# Side-chain swaps in a minibinder against SET domain-containing protein 4

The target was the SET domain of this *Artemia parthenogenetica* protein: AKLEPCRFKESGRGMRTRKGLKAGQLLVQIPRLLLMTAGDFRTSKEWSWIVDKNLSCHDALVLYLLVEKNKRDSSFFHAYIKTLPEVFSMPTDLRSEMTHMLPNFIAMKLQDKIKSLQDSFKNVARGYKSICIKELGFSDFKWAYYVVNTRAVHITGSSGKFNADSSDCMALAPFLDLLNHTHDTSSISGFNPYTNCYEIETLSKTPKCSEVFINYG

The starting design was a 70-residue minibinder: MEEEFIKELKENESPEEVAILKPVLKEIKQLVYEIGSAEGGSLEDKEKIYESTVEEFRERYREFIEKEKQ

Predicted structure:
Amino acid sequence: AKLEPCRFKESGRGMRTRKGLKAGQLLVQIPRLLLMTAGDFRTSKEWSWIVDKNLSCHDALVLYLLVEKNKRDSSFFHAYIKTLPEVFSMPTDLRSEMTHMLPNFIAMKLQDKIKSLQDSFKNVARGYKSICIKELGFSDFKWAYYVVNTRAVHITGSSGKFNADSSDCMALAPFLDLLNHTHDTSSISGFNPYTNCYEIETLSKTPKCSEVFINYG
Amino acid sequence: MEEEFIKELKENESPEEVAILKPVLKEIKQLVYEIGSAEGGSLEDKEKIYESTVEEFRERYREFIEKEKQ
């Protein structure tokens, strides 16, 4: 690949191009088999019989991540999981006294997010107990929840670039975690059914030795 | 203004609580901009509303901390 890891003053750890990039150039191509997808979890021989069929795509992926982390060295995804951040600071971690200091419309939106997180915990913990035969701690759940919220990509229709024909809706993709996100993106991403890969392609020219950003869509 | 707010939190809050402030401010900005876009507001208007919102939050925090010291 034309990308290499480095640190940037403003964004921290990220990727840069050693050579300039043209518009429409393929940057990253991640084979389907490397993706951790909600669909694989739901349809697997191993888990489909025990996973709640009504589990949302998001919660299924959270649960899958936790199940794979519990396998430790036995997981195909072990090396990837070890590269994930261990600590997150998210608005839903704000204590209630400070939440009440926010203007009402913001406080209400944050409370909705907290309720969604708690509802997700109930659903995921039930599945985790069934699969791993042990209780899921809230801290461990929050870690996985935050990983998915900050790093998952849509693999069906999210980018509009590819005509994906897949029941999978969300995935975690190794390599993508190294690219910093920005709203002002010079790339487009999506799952390409013709190559069977998750791909990132430039939208515009990128100068050499500059940071490459992506839109998680 | 955000740096001053962070300094104020460091005097009274755990490091974990201090680390949350920047993501919270980012969330506030996103929400203000989403609402402003739906209402057709200019970028300048959205920035003014965001700054006012953060200052209101900061003022309530100061009041809470002063009350705790009494």
């Amino acid at each position: 690949a034309k990308l290499e890891p480095c640190r940037f003053k403003e964004s921290g750890r990220g990727m840069r191009t050693r050579k300039g990039l043209k518009a429409g150039q393929l940057l990253v191509q991640i084979p389907r088999l490397l993706l951790m997808t909600a669909g694989d979890f739901r349809t697997s021989k191993e888990w489909s019989w025990i996973v709640d069929k009504n589990l949302s795509c998001h919660d299924a992926l959270v649960l899958y991540l936790l199940v794979e982390k519990n396998k430790r060295d036995s997981s195909f995804f072990h090396a990837y999981i070890k590269t994930l951040p261990e600590v997150f600071s998210m608005p839903t971690d704000l204590r209630s006294e400070m939440t009440h200091m926010l203007p009402n419309f913001i406080a209400m939106k944050l409370q909705d997010k907290i309720k969604s997180l708690q509802d997700s915990f109930k659903n995921v913990a039930r599945g985790y107990k069934s699969i791993c035969i042990k209780e899921l701690g809230f801290s461990d759940f929050k870690w996985a929840y935050y990983v998915v919220n900050t790093r998952a990509v849509h693999i069906t229709g999210s980018s509009g670039k590819f005509n994906a024909d897949s029941s999978d809706c969300m995935a975690l993709a190794p390599f993508l975690d190294l690219l910093n996100h920005t709203h002002d993106t010079s790339s487009i991403s999506g799952f390409n059914p013709y190559t069977n890969c998750y791909e990132i392609e430039t939208l515009s020219k990128t100068p050499k030795c500059s940071e490459v950003f992506i839109n998680y869509g | 203004m955000e740096e001053e707010f962070i300094k104020e939190l460091k005097e009274n809050e755990s490091p974990e609580e201090v680390a949350i402030l920047k993501p919270v401010l980012k969330e506030i900005k996103q929400l203000v901009y989403e609402i402003g876009s739906a209402e057709g507001g200019s970028l300048e208007d959205k920035e003014k509303i965001y700054e006012s919102t953060v200052e209101e939050f900061r003022e309530r925090y100061r009041e809470f901390i002063e009350k705790e010291k009494q």

The site was a largely nonpolar stretch of target helices and loops, including P91, L94, M98, M101, L102, P103, F105 and I106, with charges at D93, R95, K109 and K113. The binder met it mainly through helices 2 and 3. Below, residues numbered up to 70 are the binder's, and higher numbers are the target's.

All structures and binding outcomes were computed, not measured. Each variant was made from and compared with the baseline, the best design up to that point.

## P23I, R60N and Y61M

P23 on helix 2 touched S89 and P91. On helix 3, R60 hydrogen-bonded to the backbone of M101 and L102, and Y61 lay against M98 and M101. The swaps were predicted to impair binding. I23 kept proline's partners, but N60 lost the L102 bond and M61 lost M98, so thinner coverage of this patch may have contributed.

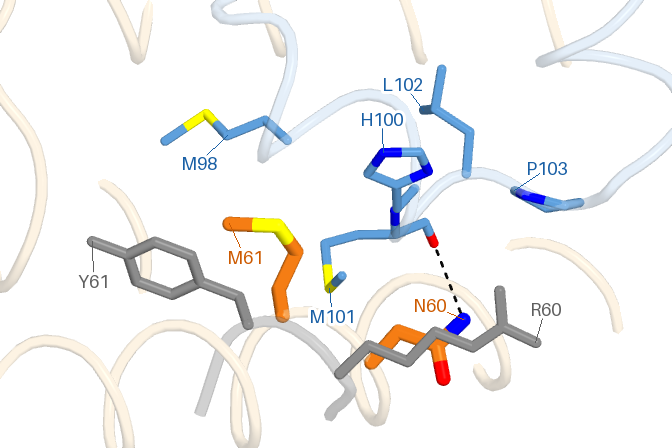
R60N and Y61M near M98, M101 and L102, with old side chains gray, new ones orange and target residues blue. These views use one predicted model apiece and draw its polar contacts as dashes; the text goes by what most predictions agree on, which may be fewer bonds.

## L9F, A19Q and F64M

L9 on helix 1 grazed M98, A19 on helix 2 grazed S89, and F64 on helix 3 rested on M101. The calculation disfavored this variant, with some doubt. F9 reached M98 and M64 retained M101, while R60 lost its bond to L102, one possible cost.

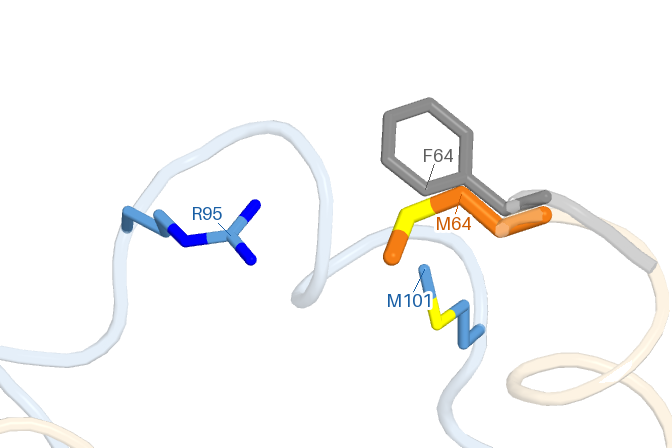
F64M beside target R95 and M101.

## A19P, L31E and D45G

A19 lay near S89, L31 on helix 2 packed against I106 and K109, and D45 on helix 3 had no stable partner. The combination was expected to hurt. No reliable pose emerged. A charge against nonpolar I106 could be responsible, as could proline and glycine destabilizing their helices.

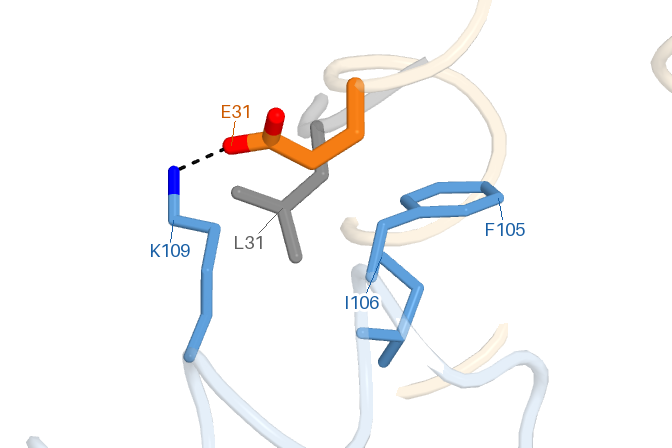
L31E with target F105, I106 and K109.

## P23N, V24M and R60Y

P23 and V24 shared P91, V24 also met L94, and R60 bonded to the target backbone. Binding was predicted to be severely impaired. The binder could not be placed with confidence, leaving no contacts to explain the loss.

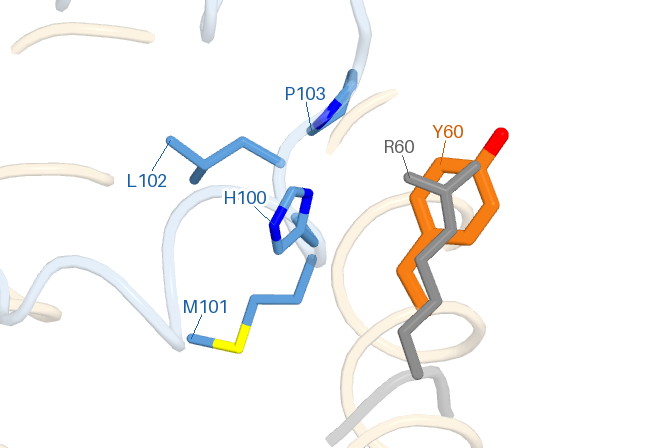
R60Y near target H100, M101, L102 and P103.

## E17K

E17 on helix 2 leaned on R95. Reversing its charge left predicted binding about the same. The pose shifted: K17 had no steady partner and the salt bridge from loop residue E13 to R95 disappeared, while E27 gained a possibly compensating hydrogen bond to S89. The baseline was retained.

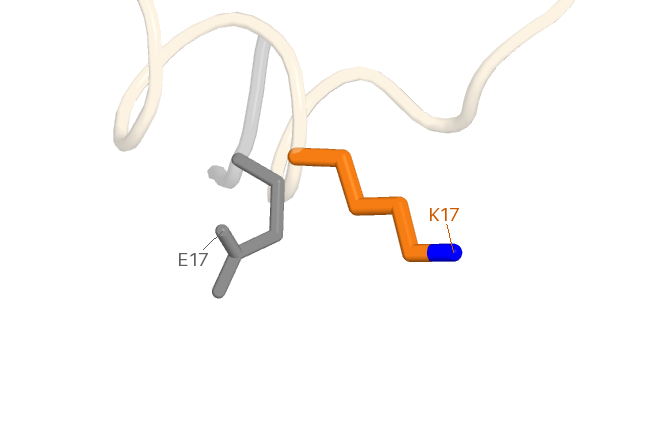
E17K, with the old binder overlaid on the new pose and no target residue close enough to draw.

## I20K

I20 on helix 2 sat against D93 and L94. This single swap was disfavored by the calculation, and its pose was uncertain. Although lysine could in principle pair with D93, nonpolar packing here probably mattered more.

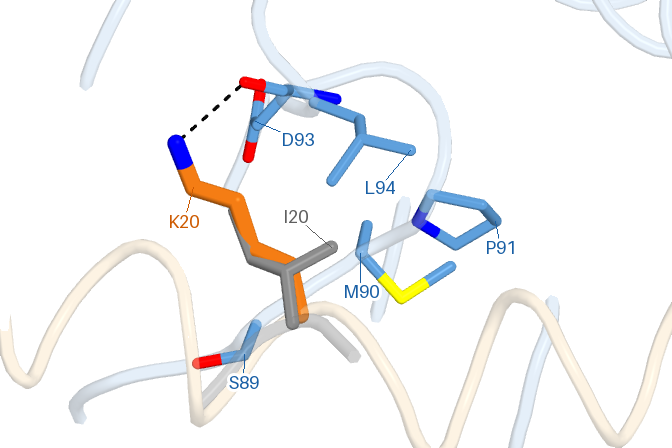
I20K near target P91, D93 and L94.

## P23A, I28M and I49F

P23 touched S89 and P91, I28 on helix 2 met L102 and I106, and I49 on helix 3 made no lasting contact. Together the swaps were predicted to improve binding greatly, and all entered the baseline.

A23 lay against M90 and P91, M28 reached P103 and I106, and F49 still lacked a partner. L31 and T53 both gained F105. Removing a helical proline and adding flexible methionine may have seated the helices better, but no swap was tested alone.

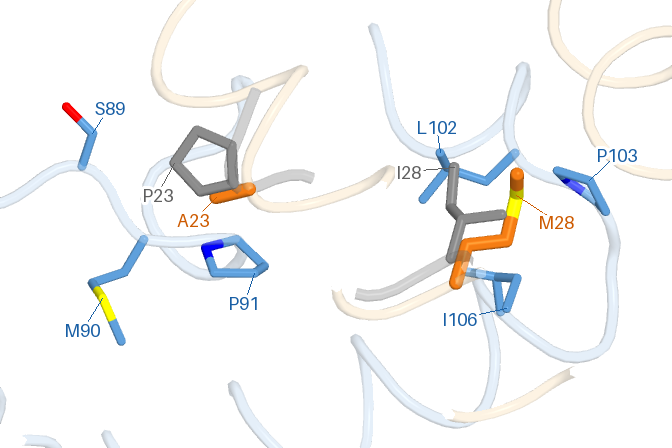
P23A and I28M with target M90, P91, P103 and I106.

## L9I, T53A and E66K

T53 on helix 3 touched P103 and F105, whereas L9 and E66 had no steady contacts. The calculation favored the variant, which became the baseline. A53 kept only F105, F49 now joined it there, and V24 regained L94. Small, helix-favoring alanine may have allowed closer packing, though I9 and K66 could have acted indirectly.

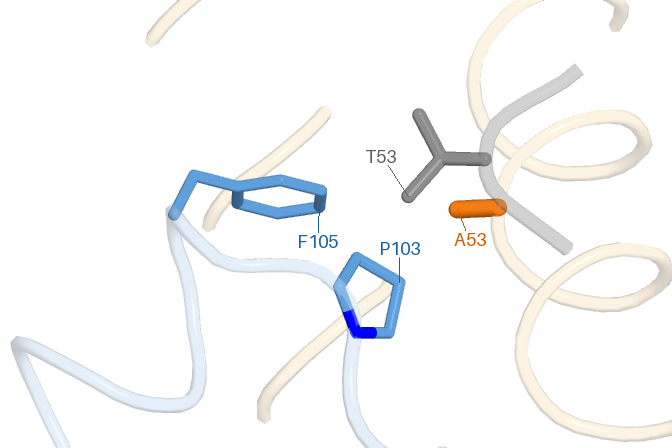
T53A beside target P103 and F105.

## E17Y

In this baseline, E17 formed a salt bridge with R95. Tyrosine was expected to hurt. It packed against L94, R95 and M98 and bonded to the R95 backbone, but the bridge vanished, L21 lost M98 and A23 lost M90. Since lysine had earlier been tolerated, the ring's bulk may have mattered more than the missing charge.

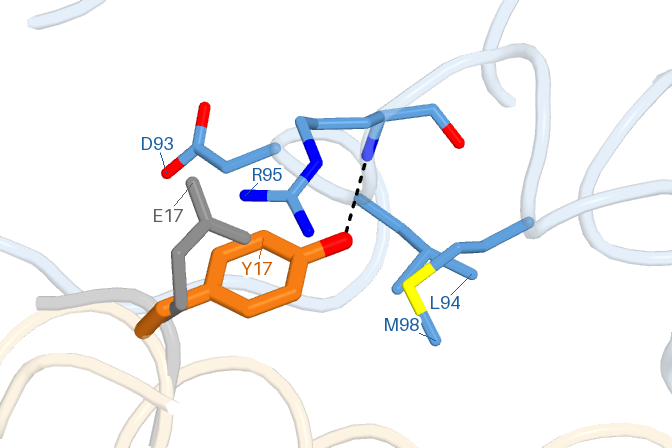
E17Y among target L94, R95 and M98.

## A19S, E34Q and F57M

A19 and E34 on helix 2 only brushed S89 and K109, respectively, while F57 on helix 3 covered M101 and L102. Predicted binding hardly changed, and the swaps were not kept. M57 held both partners and added P103, suggesting that another sizeable nonpolar residue could serve here.

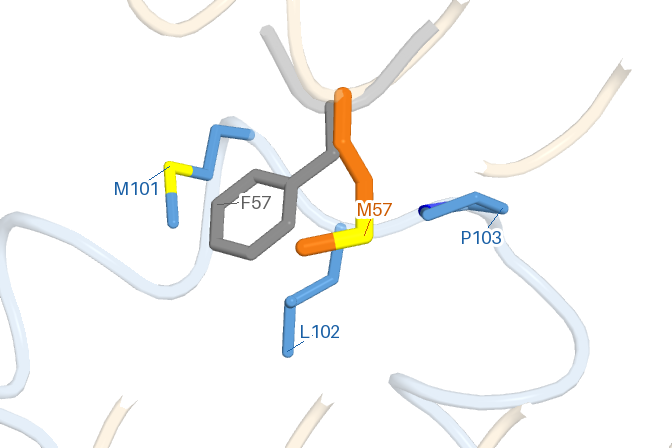
F57M against target M101, L102 and P103.

## R60N

R60 rested on M101 and bonded to the L102 backbone. Alone, this swap was essentially neutral in the calculation, and arginine stayed. N60 bonded to the M101 backbone instead, and Q30 gained a hydrogen bond to H183. The first variant's loss may therefore have come from P23I or Y61M, although its baseline differed.

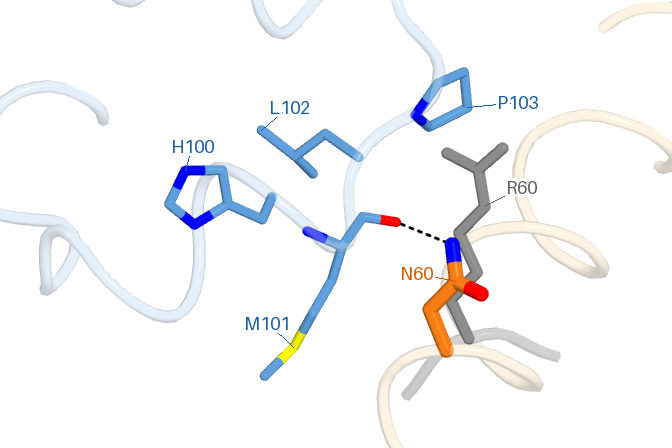
R60N alongside target H100, M101, L102 and P103.

## E27R, M28L and E56F

E27 on helix 2 formed a salt bridge with K113, M28 spanned P103, F105 and I106, and E56 on helix 3 touched P103. These swaps were predicted to impair binding. R27 lost the bridge and L28 lost P103, although F56 added L102. Placing a positive charge near K113 was a plausible cause.

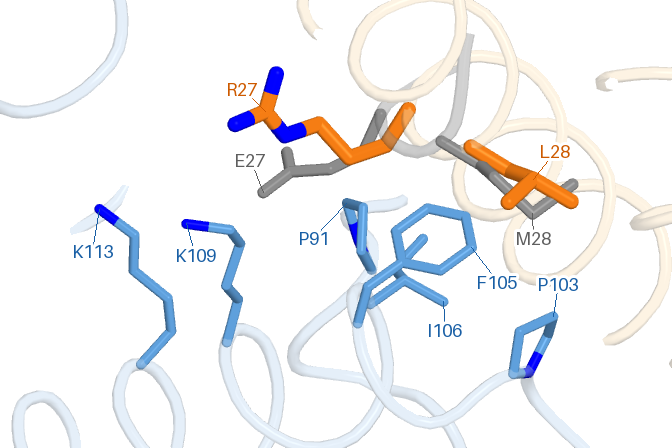
M28L and E27R near target P103, F105, I106 and K113.

## A19N, A23Y and R60G

A19 skimmed S89, A23 fitted against M90 and P91, and R60 engaged M101 and L102. The calculation disfavored the set. Y23 kept only P91, G60 lost the backbone bond, and the E13 bridge to R95 broke. Crowding at 23 or a helix loosened by glycine could account for this.

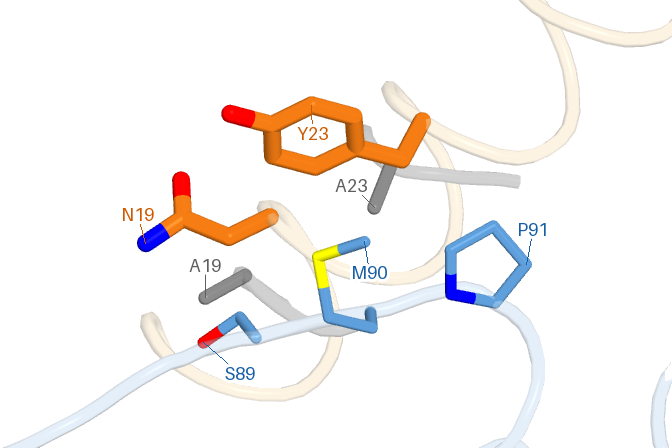
A23Y and A19N beside target S89, M90 and P91.

## V32A

V32 on helix 2 touched F105. Alanine was expected to help slightly and was carried forward. The contacts were unchanged and did not explain the gain, though alanine's greater helix propensity might.

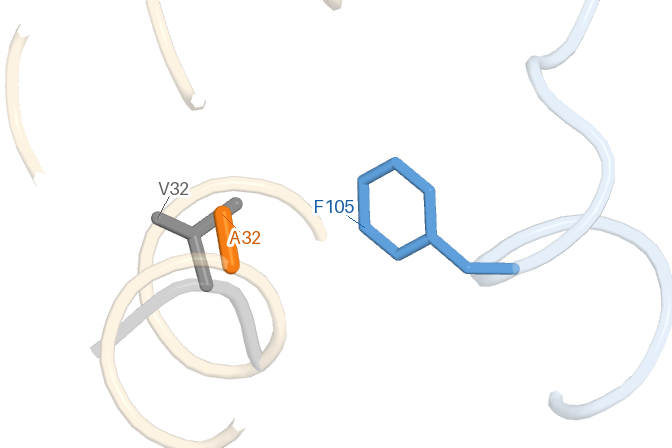
V32A next to target F105.

## L21W

L21 on helix 2 nestled against L94 and M98. Tryptophan was predicted to impair binding. W21 added L102, but E17 lost its bridge to R95, and E27 no longer packed against I106 or K113. The large ring probably disturbed the seating of helix 2.

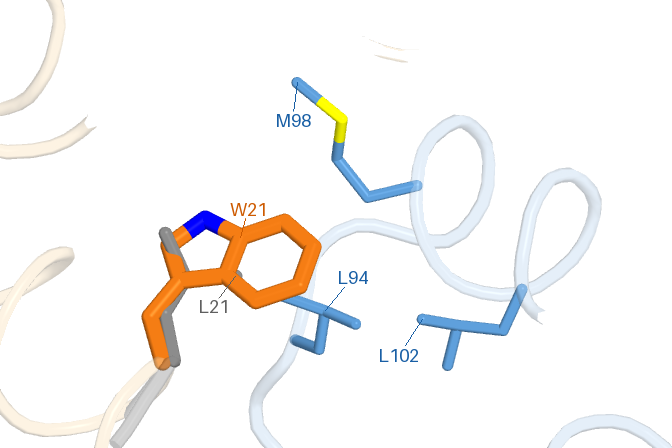
L21W with target L94, M98 and L102.

## A23V, L31F and F64M

A23 contacted M90 and P91, L31 lay across F105, I106 and K109, and F64 met E97 and M101. The variant was disfavored by the calculation. V23 traded M90 for S89, F31 lost I106, and M64 traded E97 for M98. Extra bulk on helix 2 may have fitted poorly, but F64M could also have contributed.

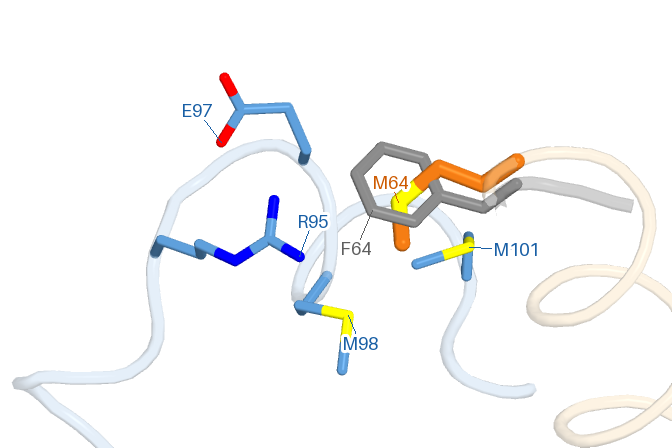
F64M near target E97, M98 and M101.

## The final design and the target's preferences

The best design combined L9I, P23A, I28M, V32A, I49F, T53A and E66K. It was predicted to bind far better than the start, with a confidently modelled interface.

Its sequence was: MEEEFIKEIKENESPEEVAILKAVLKEMKQLAYEIGSAEGGSLEDKEKFYESAVEEFRERYREFIKKEKQ

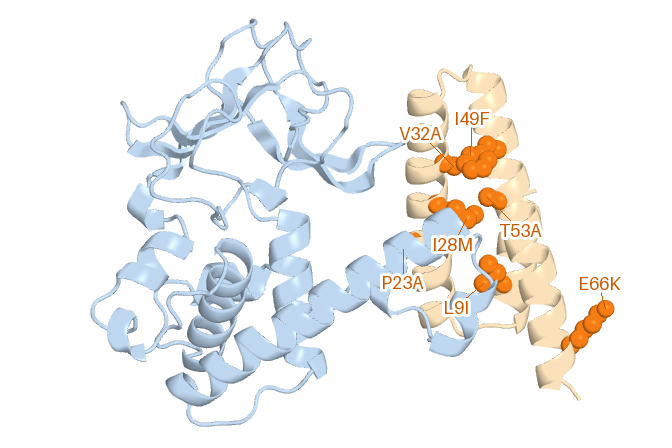
The final complex, with the target pale blue, the binder pale orange and side chains differing from the start as orange spheres.

The predictions favored a nonpolar face of moderately sized side chains on helix 2: I20, L21 and V24 around target L94, and M28, L31 and I35 around F105. Helix 3 added F49 against F105, and F57, Y61 and F64 around M101, with methionine apparently tolerated at 57. Alanine was favored at 23, 32 and 53, although only the swap at 32 was isolated.

Among polar positions, the favored design paired E13 and E17 with R95 and E27 with K113, though the charge at 17 seemed dispensable in the starting design. Either arginine or asparagine at 60 could hydrogen-bond to the target backbone. The predictions argued against lysine at 20 and large aromatics at 17 or 21, even when these added contacts. Less certainly, because the swaps came in groups, they argued against larger residues at 23, positive charge at 27, and glutamate or phenylalanine at 31.